# Substitutions in a nanobody against a Xanthomonas DUF4189 protein

The target is a DUF4189 domain-containing protein from Xanthomonas.

Target sequence: MKEISMNVKIIIFFLTLMSTFSATAEQGCPPGQYPIGGQGVAACAPIPQGGSGQQDPRPIGKWIRTWGAVAHDPQNGILGVSLGKLSKREAEKDALNKCLEGGGADCKAWESYQNQCAAIAGPQKDGRDVPGAPYFARGPSLEDVQNTAKVGCASASGLTCAVLYSACSEPIFKSY

Starting nanobody, numbered sequentially along the chain: EVQLVESGGGLVQAGGSLRLSCVASGINIDDKVLAWYRQPPGNERDWVATIGNKYSETADSVKGRFTVSRDNAKNTLYLQMNSLEPEDTATYYCWDHENEIWGQGTLVTVSS

Backbone model:
Amino acid sequence: MKEISMNVKIIIFFLTLMSTFSATAEQGCPPGQYPIGGQGVAACAPIPQGGSGQQDPRPIGKWIRTWGAVAHDPQNGILGVSLGKLSKREAEKDALNKCLEGGGADCKAWESYQNQCAAIAGPQKDGRDVPGAPYFARGPSLEDVQNTAKVGCASASGLTCAVLYSACSEPIFKSY
Amino acid sequence: EVQLVESGGGLVQAGGSLRLSCVASGINIDDKVLAWYRQPPGNERDWVATIGNKYSETADSVKGRFTVSRDNAKNTLYLQMNSLEPEDTATYYCWDHENEIWGQGTLVTVSS
């Protein structure tokens, strides 16, 4: 993930984005309130943000690290993968569901990773995937994890291996 | 507890050679997958090479010039660097994927 080094520099970029304002609409209510109740109901409620209205600039959001996960049914050779989830549990649940949907019968959570890259490699013969234990690698860059997964898989199996899956769990920007 | 210590860096003229060492402690490197990275001044860390039991991969930028190897009896990983170029100037790091541990690095400076 080219933006893994952003952890320190995201803080700096985040501060520079504080100059961005959110727009608000006035819809027949006093400042700091918004209409509720739909048509025919003349009611206003306070906007659920504290503060003195829109006099000061403030951050428009924040960066949130995300999770990926992998589930595996080793007897059937089925992998389920998940990316971009806000928690480890959510990522593992999604990976398990995808493993089951892919035809796995005994899917188990295998690996998870946060704010980094991952790859899975599996053995090949004559340029085709063959049954065998896959190898999981995680690390700071996609190129690294792809090659590490292949090398680890080859070292364990004695066969040439190929990347079956790779991804980076990049942070996402969550607006106010 | 787990520690990787790089050594062998220094100043060398272009076309020269160096051998870097990475001594592991707190783990046994037998059958582990280990890697070399480098960080050029002012840049991000770049992958250089990875070695497992009998297999290795080397980045295209150094292929044919750099060779990764291991001595399991000494618990040591090596990087042989030949035909060095100024672009190879960097701090070189060991990386252990399983434990997610970096060494402290050893500086290689290649002068023209």
């Amino acid at each position: 993930m080219k933006e893994i080094s952003m952890n320190v520099k995201i803080i700096i970029f985040f501060l520079t984005l504080m100059s961005t304002f959110s727009a608000t609409a006035e819809q027949g209510c006093p400042p700091g309130q918004y209409p509720i109740g739909g048509q025919g109901v003349a009611a206003c409620a306070p906007i659920p943000q504290g503060g003195s209205g829109q006099q000061d600039p403030r951050p428009i959001g924040k960066w949130i690290r995300t999770w990926g996960a992998v589930a595996h049914d080793p007897q059937n050779g089925i992998l389920g993968v998940s990316l971009g989830k806000l928690s480890k549990r959510e990522a593992e649940k999604d990976a398990l569901n995808k493993c089951l949907e892919g035809g796995g019968a005994d899917c188990k959570a295998w690996e998870s990773y946060q704010n980094q890259c991952a790859a899975i490699a599996g053995p090949q013969k004559d340029g085709r995937d063959v049954p065998g234990a896959p190898y999981f690698a995680r690390g700071p860059s996609l190129e690294d994890v792809q090659n590490t997964a292949k090398v680890g898989c080859a070292s364990a199996s004695g066969l040439t291996c190929a990347v079956l899956y790779s991804a980076c769990s990049e942070p996402i920007f969550k607006s106010y | 507890e787990v520690q990787l210590v790089e050594s062998g860096g220094g100043l060398v003229q272009a076309g020269g050679s160096l051998r870097l060492s990475c001594v592991a402690s707190g783990i046994n490197i037998d059958d582990k997958v280990l890697a070399w990275y480098r960080q050029p001044p002012g840049n991000e860390r770049d992958w250089v090479a990875t070695i497992g039991n009998k297999y290795s991969e080397t980045a295209d930028s150094v292929k044919g010039r750099f060779t990764v190897s291991r001595d399991n009896a000494k618990n040591t990983l090596y990087l042989q660097m030949n035909s060095l170029e100024p672009e190879d100037t960097a701090t070189y790091y060991c990386w252990d994927h399983e434990n997610e541990i970096w060494g402290q690095g050893t500086l290689v400076t290649v002068s023209s």

Every structure and binding effect described here is a computational prediction, not a measurement.

## Variant 1: T50Q

Binder Thr50, in CDR2, becomes glutamine. The starting design has no reliable pose on the target, so its contacts are unknown. With T50Q, the binder is predicted to bind less avidly. The variant cannot be placed reliably either, leaving the loss unexplained, and the starting design remains the parent sequence.

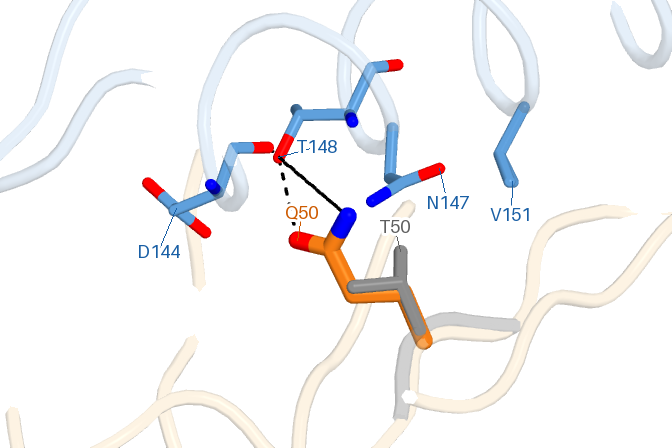
T50Q, with the old side chain gray, the new one orange, and target Asp144, Asn147, Thr148 and Val151 blue. In every panel, a dashed line is a polar contact in that particular model; only those that persist from model to model count as bonds in the text.

## Variant 2: G52T/E100Q

Binder Gly52 in CDR2 becomes threonine, and Glu100 in CDR3 becomes glutamine; neither has known contacts. If both are engineered in, the target is expected to find the binder an essentially unchanged partner.

A credible pose does appear. Thr52 rests on target Val151 and hydrogen-bonds to Ser155, while Gln100 hydrogen-bonds to target Gln116 and lies against Arg138. The two effects cannot be separated, and neither substitution is kept.

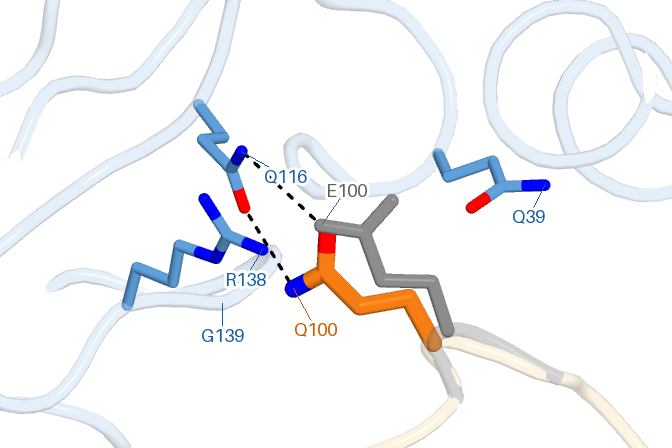
E100Q with target Gln39, Gln116, Arg138 and Gly139.

## Variant 3: H97L

Leucine replaces binder His97, a CDR3 residue with no assigned partner. The modelled interaction suffers. No dependable pose emerges, so the loss of histidine's hydrogen-bonding ability is only a possible cause. His97 stays.

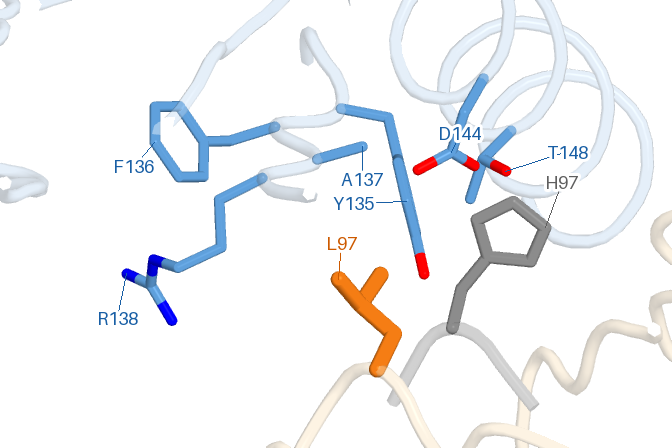
H97L with target Tyr135, Arg138, Asp144 and Thr148.

## Variant 4: T50N

The change is from binder Thr50, its contacts still unknown, to asparagine. The predicted hold on the target is looser, and the pose stays uncertain. Both amides fall short of threonine, which suggests that polarity alone is insufficient here. Thr50 is retained.

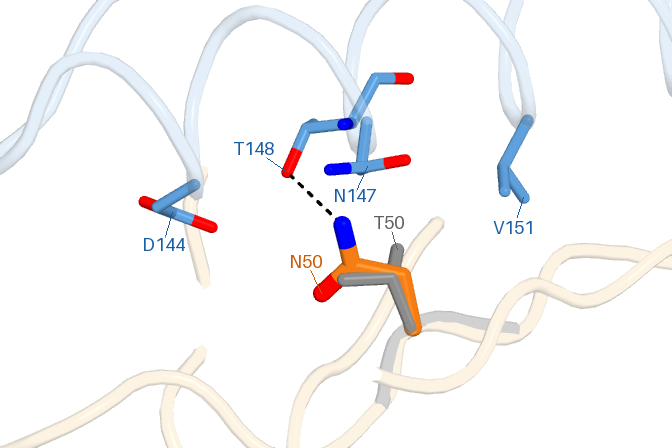
T50N with target Asp144, Asn147, Thr148 and Val151.

## Variant 5: T50P

Proline is assessed at the same unplaced binder Thr50. Computed binding is weaker than that of the parent sequence, and the variant is dropped. There are no trustworthy contacts to interpret, although proline removes a backbone hydrogen-bond donor and could distort CDR2.

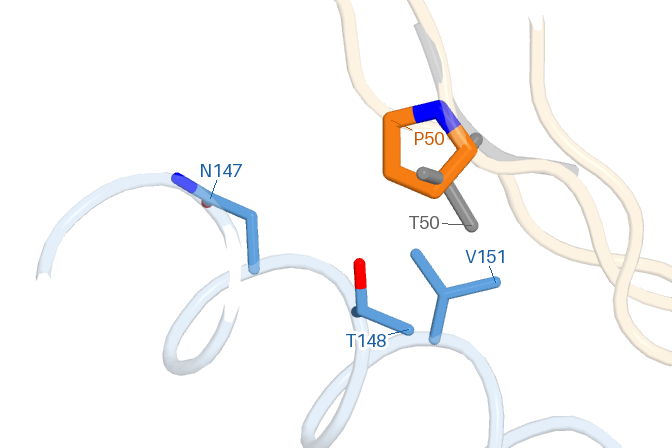
T50P with target Asn147, Thr148 and Val151.

## Variant 6: V33I

Binder Val33 in CDR1, with no established contacts, grows into isoleucine. Applied to the parent sequence, V33I is predicted to be roughly binding-neutral. The variant adopts a defined pose, with Ile33 against target Tyr135, Val151 and Gly152. This largely nonpolar patch seems to accommodate the extra carbon without rewarding it, and Val33 stays.

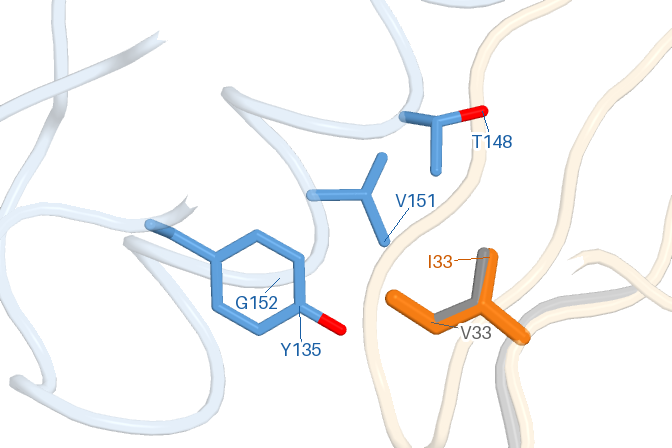
V33I with target Tyr135, Thr148, Val151 and Gly152.

## Variant 7: E100S

Binder Glu100, whose partners in the parent sequence are unresolved, becomes serine. With E100S, the modelled binder may well bind less avidly. Lost reach or charge could be responsible, but the pose is too uncertain to tell. Glu100 is retained.

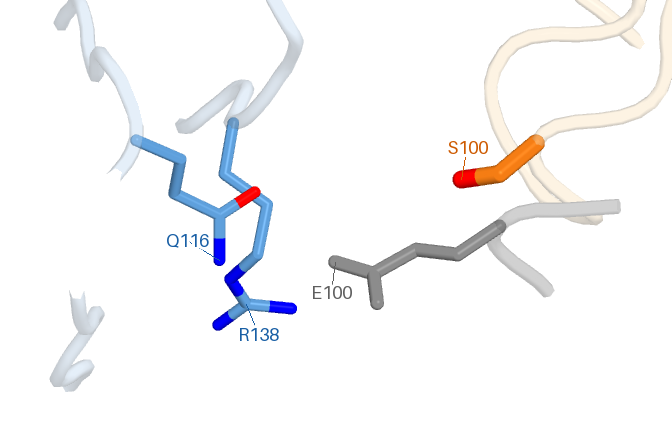
E100S with target Gln116 and Arg138.

## Variant 8: T50L/H97R

Binder Thr50 becomes leucine and His97 becomes arginine, both starting from unknown contacts. The target is expected to find this variant a looser partner. No convincing pose forms, and neither larger side chain can be blamed individually. The pair is discarded.

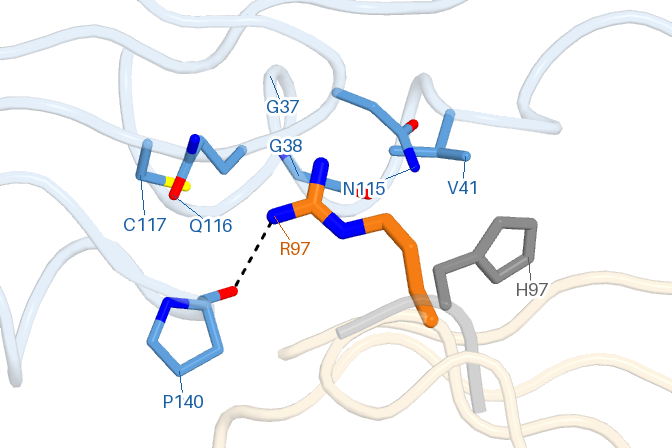
H97R with target Val41, Asn115, Gln116, Cys117 and Pro140.

## Variant 9: T50R

Long, positively charged arginine replaces binder Thr50, which still has no assigned partner. The predicted interaction suffers, and placement remains unreliable. Every replacement tried here accompanies a loss, so threonine's compact, branched shape and hydroxyl may both matter. The parent sequence is unchanged.

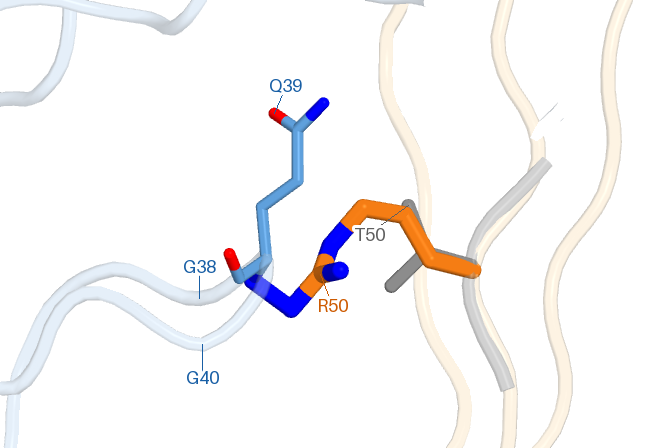
T50R with target Gly38, Gln39 and Gly40.

## Variant 10: V33S/W95V

Binder Val33 becomes serine and Trp95, in CDR3, becomes valine; their original contacts are undetermined. The computed effect is a looser hold. Both substitutions remove nonpolar surface, a plausible cost, but no firm pose supports that reading or separates their roles. Neither is kept.

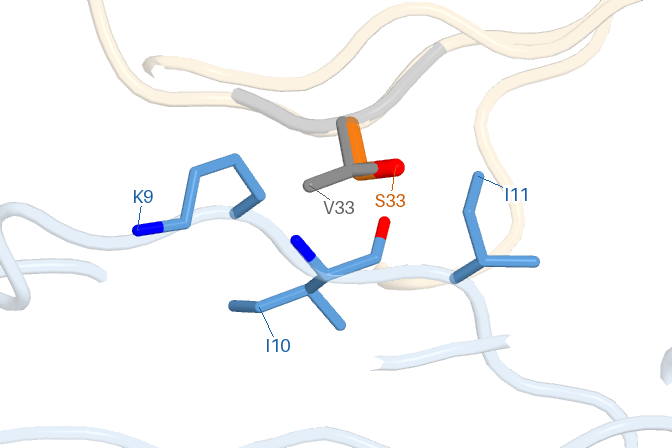
V33S with target Lys9, Ile10 and Ile11.

## Variant 11: G52N

Asparagine replaces binder Gly52, which has no side chain and no known contacts. Predicted binding is stronger than that of the parent sequence.

The binder now takes a defined pose, in which Asn52 leans on target Val151 and hydrogen-bonds to its backbone. A side chain here probably gives CDR2 a foothold on the target helix. G52N is carried forward into the parent sequence.

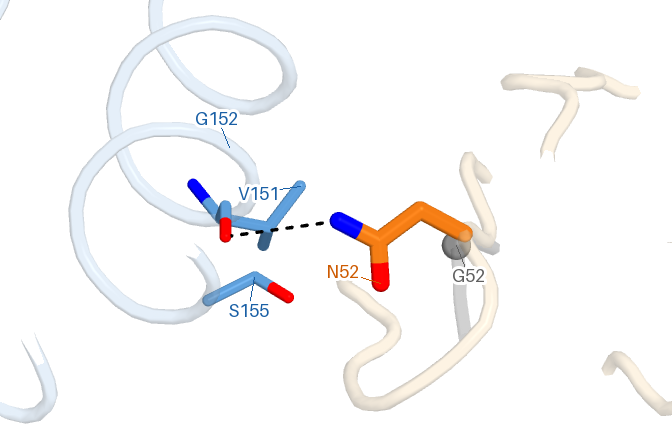
G52N with target Val151, Gly152 and Ser155.

## Variant 12: N28T

Binder Asn28, in CDR1, makes no consistent contact with the target and becomes threonine. Applied to the new parent sequence, N28T is about binding-neutral in the prediction. The pose shifts, but Thr28 finds no lasting partner either, which probably explains the indifference. Asn28 stays.

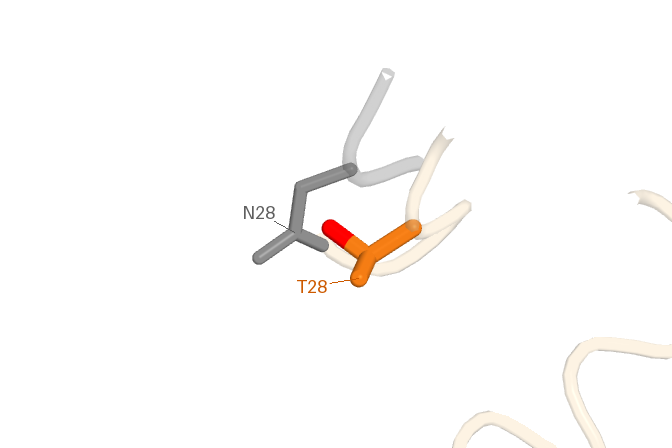
N28T, with no target residue near enough to draw.

## Variant 13: E100Q

Binder Glu100, which only grazes target Gln116 and Arg138, becomes glutamine. With E100Q, the binder is predicted to bind far less avidly.

The defined pose is lost. Attraction between glutamate and target Arg138 may help orient this parent sequence, although such light contacts hardly explain so large a drop, and Gln100 is compatible with a defined pose alongside Thr52. The substitution is rejected.

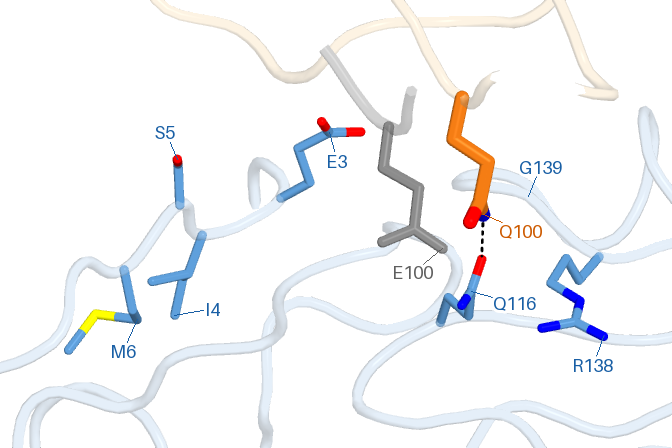
E100Q with target Glu3 through Met6, Gln116, Arg138 and Gly139.

## Variant 14: N52V

Binder Asn52, which touches target Val151 and hydrogen-bonds to its backbone, becomes valine. If N52V is engineered in, the target is expected to find the binder a much tighter partner.

Val52 gives up the hydrogen bond and nestles against target Val151 and Gly152. The pose shifts: binder Thr50 gains a hydrogen bond to target Thr148, while binder Val33 and Glu57 lose contact with target Thr148 and Val151, respectively. A glycine leaves a shallow hollow on a helix, and compact, nonpolar valine likely fits there better than an amide does. The repositioning may also contribute. Val52 enters the parent sequence.

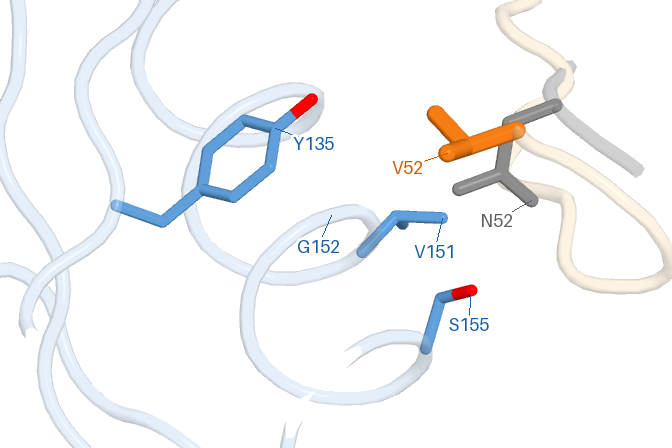
N52V with target Tyr135, Val151, Gly152 and Ser155.

## Variant 15: W95F

Binder Trp95, lying against target Pro140, becomes phenylalanine. The modelled interaction is essentially unaffected. Phe95 meets the same loop proline. Aromatic faces pair well with proline rings, and the smaller ring appears sufficient here. The parent sequence keeps Trp95.

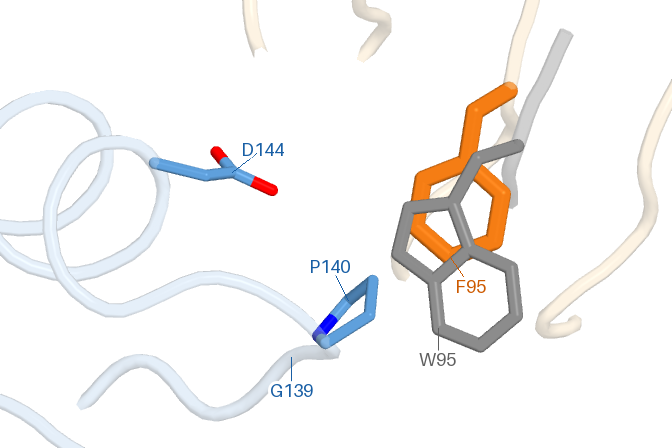
W95F with target Gly139, Pro140 and Asp144.

## Variant 16: Y55L/E57A

In the binder's CDR2, Tyr55 becomes leucine and Glu57 becomes alanine. Beforehand, Tyr55 touches target Ala154 and Ser155, and Glu57 touches target Asn147. The predicted effect is a tighter hold.

Leu55 keeps both of tyrosine's partners and adds target Val151, while Ala57 still meets Asn147. Target Thr148 loses its hydrogen bond with binder Thr50 and its contact with binder His97. Leucine may extend the nonpolar cluster around Val151, and alanine may avoid the cost of partly burying a charge, but neither effect is isolated. Both substitutions are carried forward.

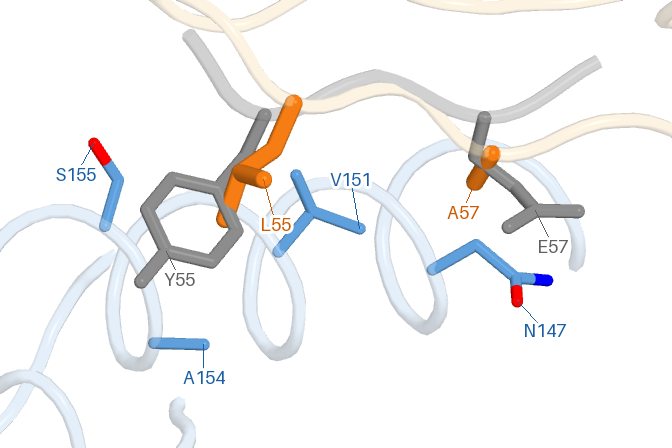
Y55L/E57A with target Asn147, Val151, Ala154 and Ser155.

## Variant 17: E100Q

Glutamine again replaces binder Glu100, which now hydrogen-bonds to target Gln116 and forms a salt bridge with Arg138. Computed binding is on par with that of the parent sequence.

Gln100 keeps the hydrogen bond but loses the salt bridge, and binder His97 regains contact with target Thr148. The contrast with variant 13 suggests that a better-seated CDR2 makes the binder less dependent on this charge. Glu100 stays.

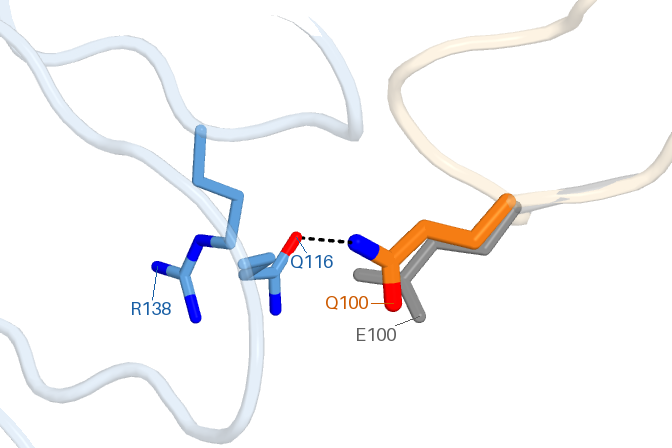
E100Q with target Gln116 and Arg138.

## Variant 18: N28T

Binder Asn28, still without a stable partner, becomes threonine. Applied to the current parent sequence, N28T is predicted to leave binding about the same. Thr28 also makes no persistent contact, consistent with a position outside the interface, and is not adopted.

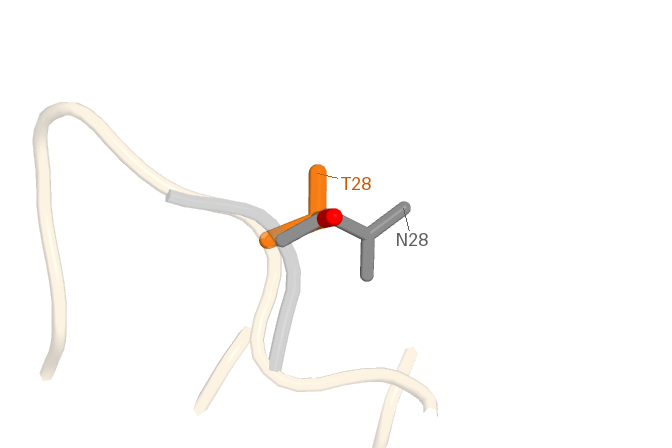
N28T, with no target residue within drawing distance.

## The best design and what the predictions favor

The best design carries G52V/Y55L/E57A. It has a confidently modelled interface and is predicted to bind far better than the starting nanobody.

Final sequence: EVQLVESGGGLVQAGGSLRLSCVASGINIDDKVLAWYRQPPGNERDWVATIVNKLSATADSVKGRFTVSRDNAKNTLYLQMNSLEPEDTATYYCWDHENEIWGQGTLVTVSS

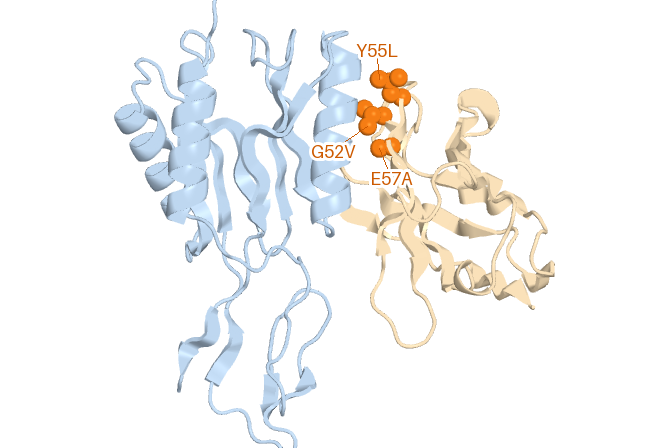
The whole final complex, with the target pale blue, the binder pale orange and the G52V/Y55L/E57A side chains as orange spheres.

The predictions favor aliphatic CDR2 side chains against the helical surface around target Val151. Binder Val52, covering target Val151 and Gly152, gives the clearest single gain. Binder Leu55 and the small, uncharged Ala57 are favored as a pair, and binder Asn53 supplies a hydrogen bond to target Ser155.

Target Asp144 appears to call for hydrogen-bond donors, supplied by binder Tyr37, Trp47, Thr50 and His97. Target Pro140 is met by aromatic rings from binder Tyr37, Trp95 and Trp102, with phenylalanine serving about as well at position 95. The roles of binder Asn53 and the framework residues Tyr37, Trp47 and Trp102 rest on modelled contacts alone, since no variant alters them. At binder position 100, glutamate complements target Gln116 and Arg138 and is the safest choice across parent sequences.

The predictions argue against a bare glycine or an asparagine at binder position 52 when valine is available, and against removing the Glu100 charge while CDR2 is poorly anchored. They also disfavor amides, proline or arginine at position 50 and leucine at position 97, though that evidence comes only from the unreliably posed starting design. Threonine at position 28, which makes no lasting contact, offers no predicted gain.